Designing a minibinder against a Hyphomicrobiales thioesterase

An arginine stands out at this site on a thioesterase from Hyphomicrobiales. It sits in a short loop between a glycine and a serine, beside strands that carry several hydrophobic side chains. The binder is an 80-residue helical protein. All structures and binding effects described here come from computation rather than experiment.

Target sequence: MMDQPVAHDDARLVGQGWSRIRPSRFTTLIGPIWTITVNGRQRYAFIVEDKHDNTTDRAHGGMIMAFCDEALGLHAHGLKPADRLFTVGFECQFVNGAKMGDLVEIEPEIVNGGRSLVFMRGTCKAGERVIATCSGIWKRAGAARGDRTAQDGNGG

Starting binder: SSQAADESYLATLEYLLGQDLPAEDLQAMLDTLRARWEAAEADPEASERLLERFQRVKERLERKLARVQAEEAEEARRRG

Here is the predicted structure of the unmutated complex.
Amino acid sequence: MMDQPVAHDDARLVGQGWSRIRPSRFTTLIGPIWTITVNGRQRYAFIVEDKHDNTTDRAHGGMIMAFCDEALGLHAHGLKPADRLFTVGFECQFVNGAKMGDLVEIEPEIVNGGRSLVFMRGTCKAGERVIATCSGIWKRAGAARGDRTAQDGNGG
Amino acid sequence: SSQAADESYLATLEYLLGQDLPAEDLQAMLDTLRARWEAAEADPEASERLLERFQRVKERLERKLARVQAEEAEEARRRG
């Protein structure tokens, strides 16, 4: 009887200190998505499962994009959690396929920001293999929109 | 490719330039644009059209930043 090697699964991630992000309908559908803090830096991950397959035993590019957008957005949101945050622009460059069973990780980086904008980037990896590089711009809802217009006397 | 990504990025900045943003956000946009433009200039495959678009967006952004900075300074004086 042959046992299949277990590279990544939920129990191993928990044992390593990972926790699941708070679920939403979308993240429940595509997840679970995991997070961990190491030396003050936040990382996010998911395990490539059958539901992510693009018919070649690799994660669909759309799943990689969704994961990176979620991870960068969650990190950006944490800077000012009371505000709602929206993706304004997002881009990925796909480098390698993420294979079935891979643990796909990203460590978000804040590039710059202002009152309502946050510029983010990250490198999405499976082990040492780069899966994608990505960057984006997020905007806080209401921070620039309603209050300034009302102050300018446009009763609108 | 890198060129398609830059064009999409510049389109996003053009959209944001249409928004009512404070100087702090416009400054962050300009800083990020400068860094990205330096990378594009270093790429021997970057098209002349792409670099010209970077220049146009930068100039528009600089003009708007200056105007908004002046408006914010005037508002601060009125409140003092």

At the start, the binder's first helix lies against target V88, L117 and I137. Its second helix runs from the target's G114–R115–S116 loop across L117 and F119 to E91. Each variant is made from the working design, the best so far, and compared with it.

1. What does T32→G do? Binder T32, in the second helix, rests against target F119. Result: The mutation is expected to hurt binding. G32 makes no steady contact, although the backbone of binder A28 gains a hydrogen bond to target N112. Glycine leaves nothing to cover the aromatic ring and tends to loosen a helix, and either could account for the loss.

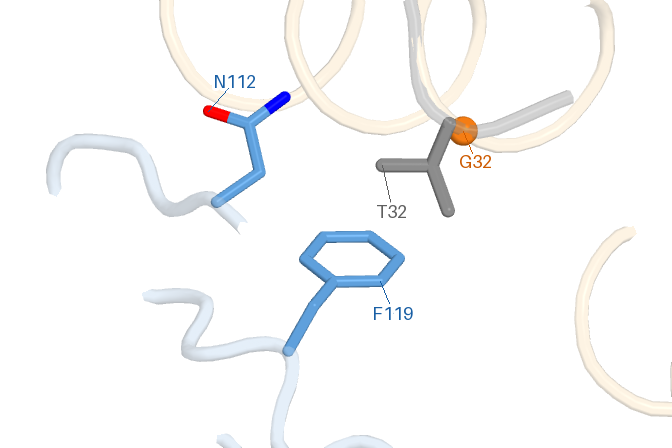
T32→G near target N112 and F119, with the old side chain gray, the new one orange and target residues blue. Only one of the repeated predictions is pictured each time, with dashes for its possible hydrogen bonds; the discussion ignores those that don't recur across predictions.

2. How does W37→Q fare? Binder W37, also in the second helix, has no steady contact with the target. Result: The variant scores above the starting binder and becomes the working design. Q37 makes no steady contact either, so the interface does not explain the predicted gain. A polar, helix-friendly side chain may suit the binder's own fold better than a bulky ring here.

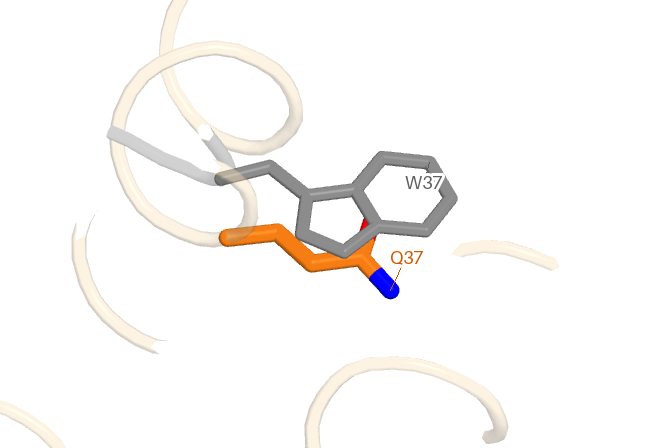
W37→Q, with no target residue close enough to draw.

3. What follows from R34→Q? Binder R34 carries a positive charge on the second helix and makes no lasting target contact. Result: Predicted binding is about the same, and R34 stays. Q34 also remains clear of the target. Binder R36 picks up a hydrogen bond to target S135, with no evident benefit.

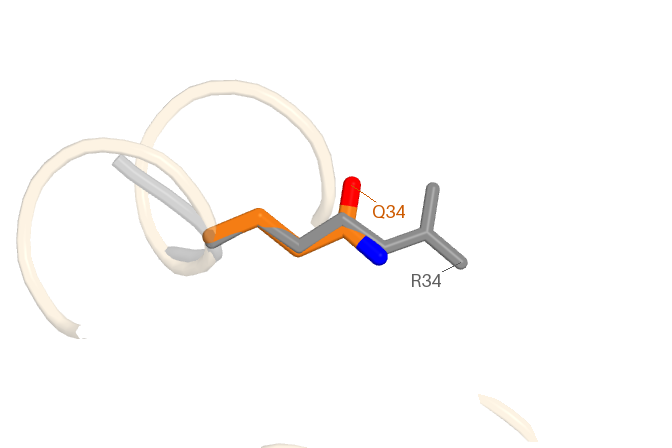
R34→Q, with no target residue in drawing range.

4. What happens with L16→F? Binder L16, in the first helix, nestles among target V88, L117 and I137. Result: By the model, the variant is far less likely to bind. No reliable bound arrangement emerges, so new contacts cannot be assigned. Leucine probably fits this hydrophobic patch closely, and a larger, rigid ring may hold the helix away from it.

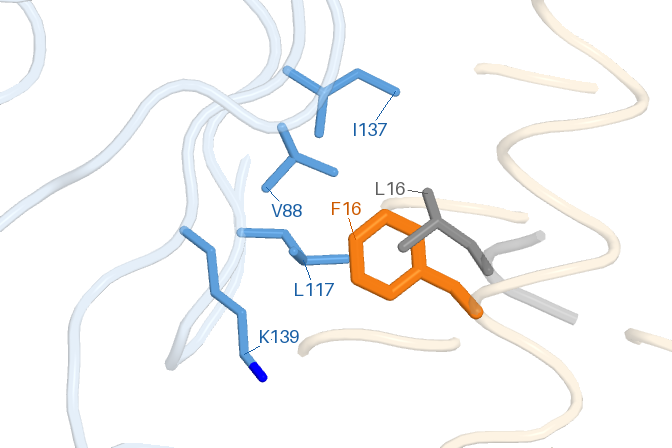
L16→F with target V88, L117, I137 and K139.

5. What is the effect of Y9→F? Binder Y9, in the first helix, leans on target I137. Result: This mutation is expected to enhance affinity, and it joins Q37 in the working design. F9 touches both I137 and F119 on the target. Binder T12 now reaches I137 too, while binder T32 and the A28 backbone form hydrogen bonds to target N112. Removing the hydroxyl probably lets the ring settle among nonpolar side chains without burying a polar group.

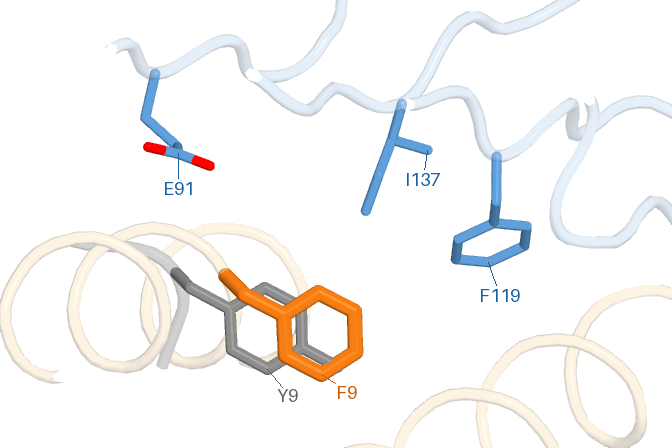
Y9→F with target E91, F119 and I137.

6. How does D25→R compare? Binder D25, in the second helix, sits against target residues G114 through L117. It forms hydrogen bonds to the backbone of R115, S116 and L117, and to the S116 side chain. Result: The predicted loss is large. The model cannot place this variant on the target with confidence. Aspartate's compact carboxylate suits a cluster of backbone NH groups, whereas arginine is long, donates hydrogen bonds and brings positive charge close to target R115.

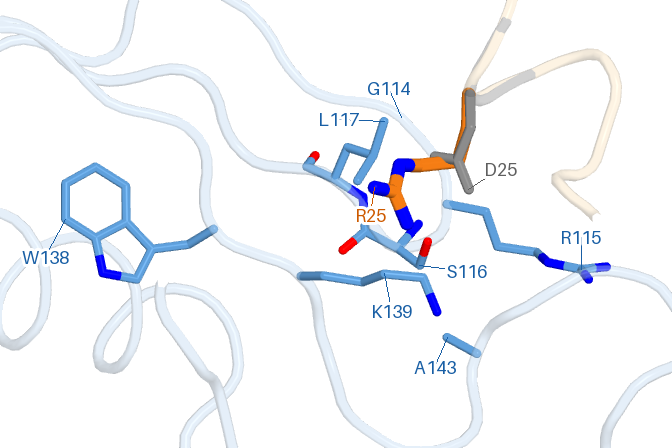
D25→R overlaid on the earlier pose, with target G114, R115, S116, L117, W138, K139 and A143.

7. What does R34→Q do now that F9 is present? Binder R34 still has no steady partner on the target. Result: The variant scores level with the working design and is set aside. Q34 contacts nothing on the target, though binder T12 adds a contact with target G89. In both backgrounds, the charge at position 34 appears to matter little.

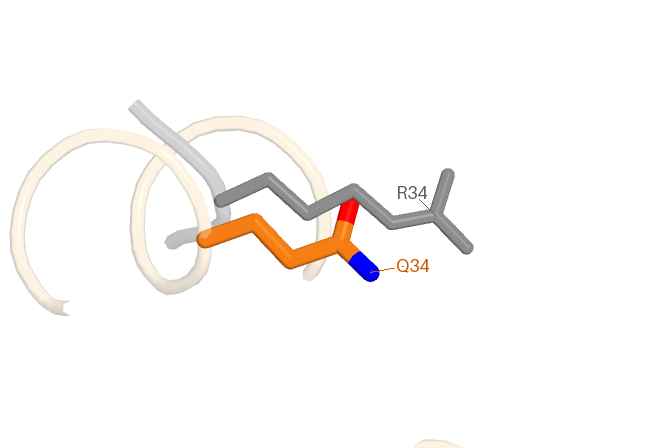
R34→Q in the F9 background, with no target residue near enough to show.

8. What comes of E24→D? Binder E24, early in the second helix, lies against target G114 and R115. Result: No real change in affinity is expected, and E24 remains. D24 keeps both contacts and adds a salt bridge and a backbone hydrogen bond with R115. Binder A28 now touches target N112 and F119, but both hydrogen bonds to N112 disappear, as does the contact of binder F9 with F119. The gains and losses may simply cancel.

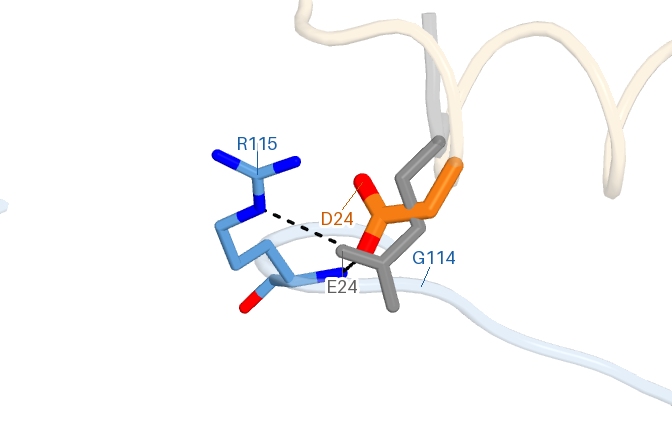
E24→D beside target G114 and R115.

9. Does E72→N change anything? Binder E72, in the third helix, only grazes target R145. Result: The variant is about as likely to bind, by the model, and is not kept. N72 has no steady contact, and binder E24 slips away from target G114. So faint a meeting of opposite charges probably contributes little.

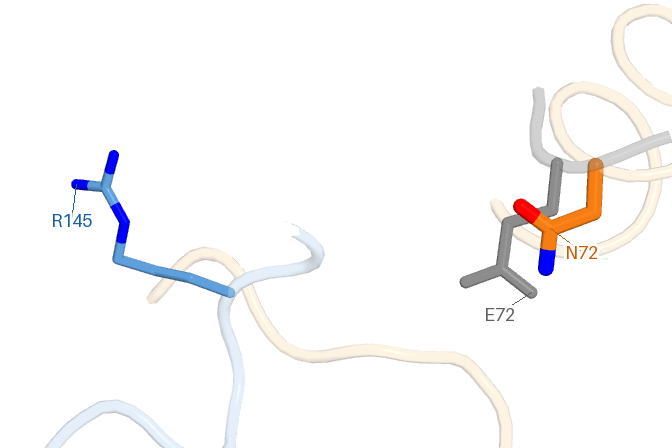
E72→N near target R145.

10. What about E71→D? Binder E71, in the third helix, does not engage the target. Result: The prediction is essentially unchanged, so the working design stands. D71 keeps the negative charge on a shorter side chain and likewise finds no partner.

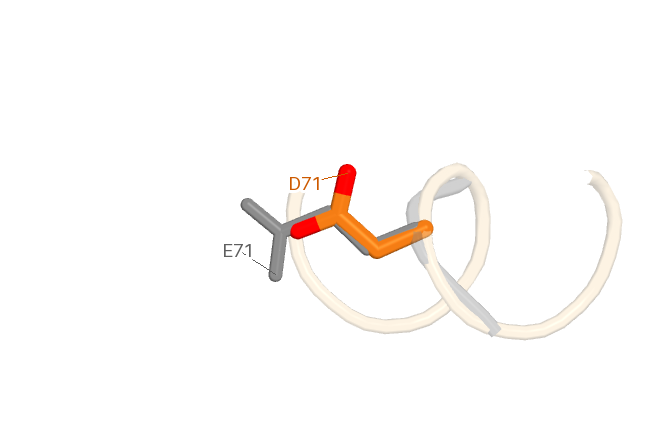
E71→D with the old binder overlaid on the new pose and no target residue close enough to draw.

11. How does T32→I turn out? In the working design, binder T32 touches target F119 and forms a hydrogen bond to N112. Result: The mutation is expected to reduce affinity. I32 contacts target V111, N112 and F119 but has no hydroxyl to offer. The binder also loses the A28 backbone bond to N112, the A5 contact with target E91 and the F9 contact with F119. Since glycine also scores below threonine, this spot seems to suit a modest, partly polar side chain that covers F119 without crowding its neighbors.

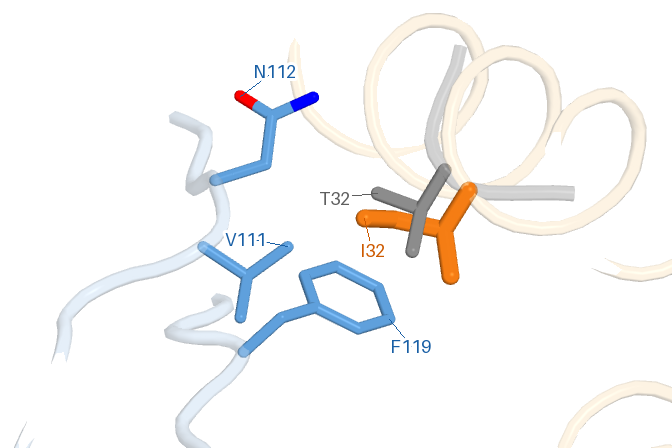
T32→I with target V111, N112 and F119.

12. What does D25→T bring? Binder D25 holds its web of hydrogen bonds to target R115, S116 and L117. Result: The variant scores far below the working design. Its position on the target is too uncertain to read contacts from. Threonine is near aspartate in size, but one neutral hydroxyl probably cannot stand in for two charged oxygens.

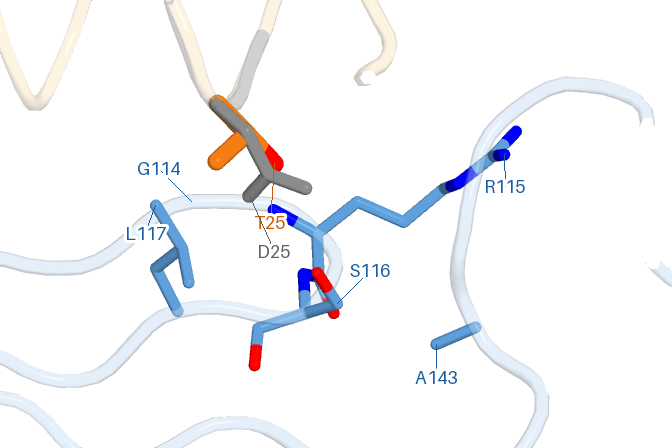
D25→T overlaid on the earlier pose, with target G114, R115, S116, L117 and A143.

13. How does the model treat E24→P? Binder E24 contacts G114 and R115 in the target loop. Result: There is neither a predicted gain nor a loss, and E24 is retained. P24 merely brushes those two residues, while binder A28 gains a contact with target F119. Proline is often tolerated in a helix's first turn, and the acid at this position appears dispensable.

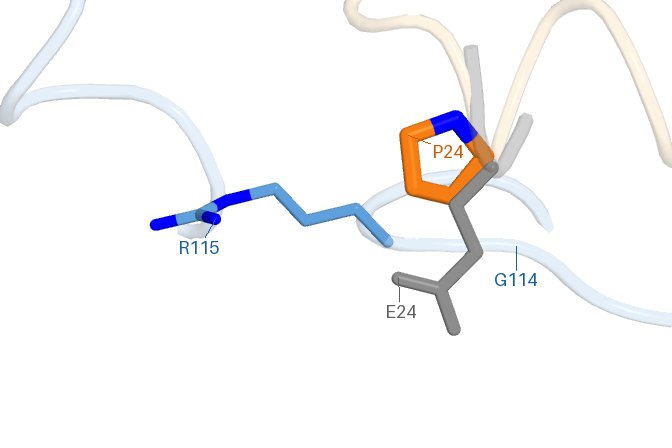
E24→P beside target G114 and R115.

14. What does S8→N do? Binder S8, in the first helix, lightly skims target F90 and E91. Result: Expected affinity holds steady, and the mutation is not carried forward. The longer N8 rests against E91. This polar edge is probably exposed to water, where a little extra contact earns little.

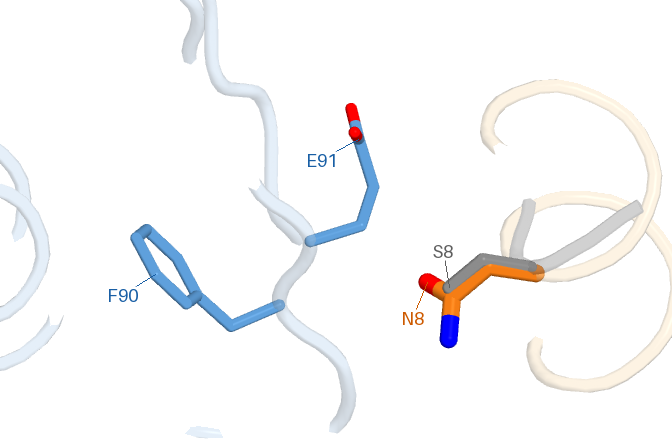
S8→N near target F90 and E91.

15. What happens with D25→S? Binder D25 tucks against target G114 through L117, bonded to three backbone positions and the S116 side chain. Result: The mutation is expected to hurt binding severely. No dependable complex is predicted. Serine is small enough to fit, so bulk alone cannot explain the losses here. Arginine, threonine and serine all lack the carboxylate, which points to that group as the likely anchor.

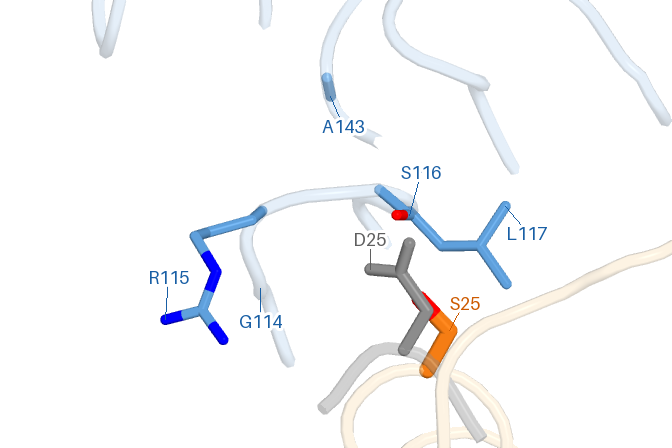
D25→S with target G114, R115, S116, L117 and A143.

16. What is the effect of A28→N? Binder A28, in the second helix, sits against target G113, and its backbone bonds to N112. Result: By the model, this variant is less likely to bind, and A28 stays. N28 keeps the backbone bond, presses on N112 and adds a hydrogen bond to the G113 backbone. However, binder F9, E24 and D25 lose contact with target F119, R115 and G114, respectively. The larger side chain may nudge the helix out of place, and asparagine also favors helices less than alanine does.

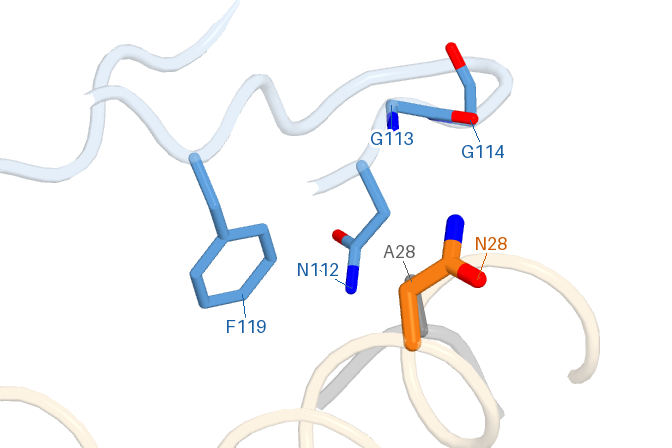
A28→N with target N112, G113, G114 and F119.

17. How does D20→G fare? Binder D20, in the loop between the first two helices, forms a salt bridge with target R145. Result: The variant scores about the same as the working design and is not adopted. G20 has no steady target contact. A salt bridge between two exposed loops competes with water, which may be why removing it costs so little.

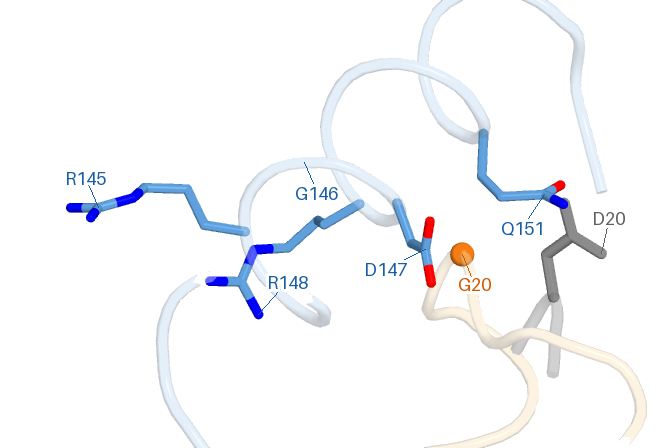
D20→G with target R145, G146, D147, R148 and Q151.

The best design overall carries Y9→F and W37→Q. It scores far above the starting binder, and its interface is predicted with confidence.

Final binder: SSQAADESFLATLEYLLGQDLPAEDLQAMLDTLRARQEAAEADPEASERLLERFQRVKERLERKLARVQAEEAEEARRRG

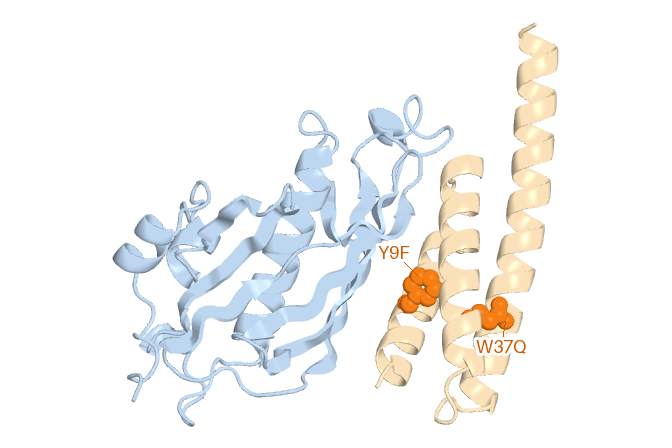
The final complex, with the target pale blue, the binder pale orange and the side chains that differ from the start as orange spheres.

For this target, the predictions favor an aspartate at binder position 25, bonded to the backbone of target R115, S116 and L117. They also favor close nonpolar cover for target V88, L117, F119 and I137, with leucine at binder position 16 and phenylalanine at 9. Binder T12, Y15 and M29 complete that cover, though none is varied here. Near target N112 and G113, the model prefers a small alanine at 28 and a threonine at 32. Away from the interface, glutamine scores above tryptophan at 37.

The predictions argue against losing the carboxylate at 25, putting a phenylalanine ring at 16, enlarging 28 to asparagine, or replacing T32 with glycine or isoleucine. The mutations tried at binder positions 8, 20, 24, 34, 71 and 72 make little computed difference, even when they create or remove a salt bridge. The model appears to reward a close fit at the target's loop and hydrophobic strands more than added contacts around the rim.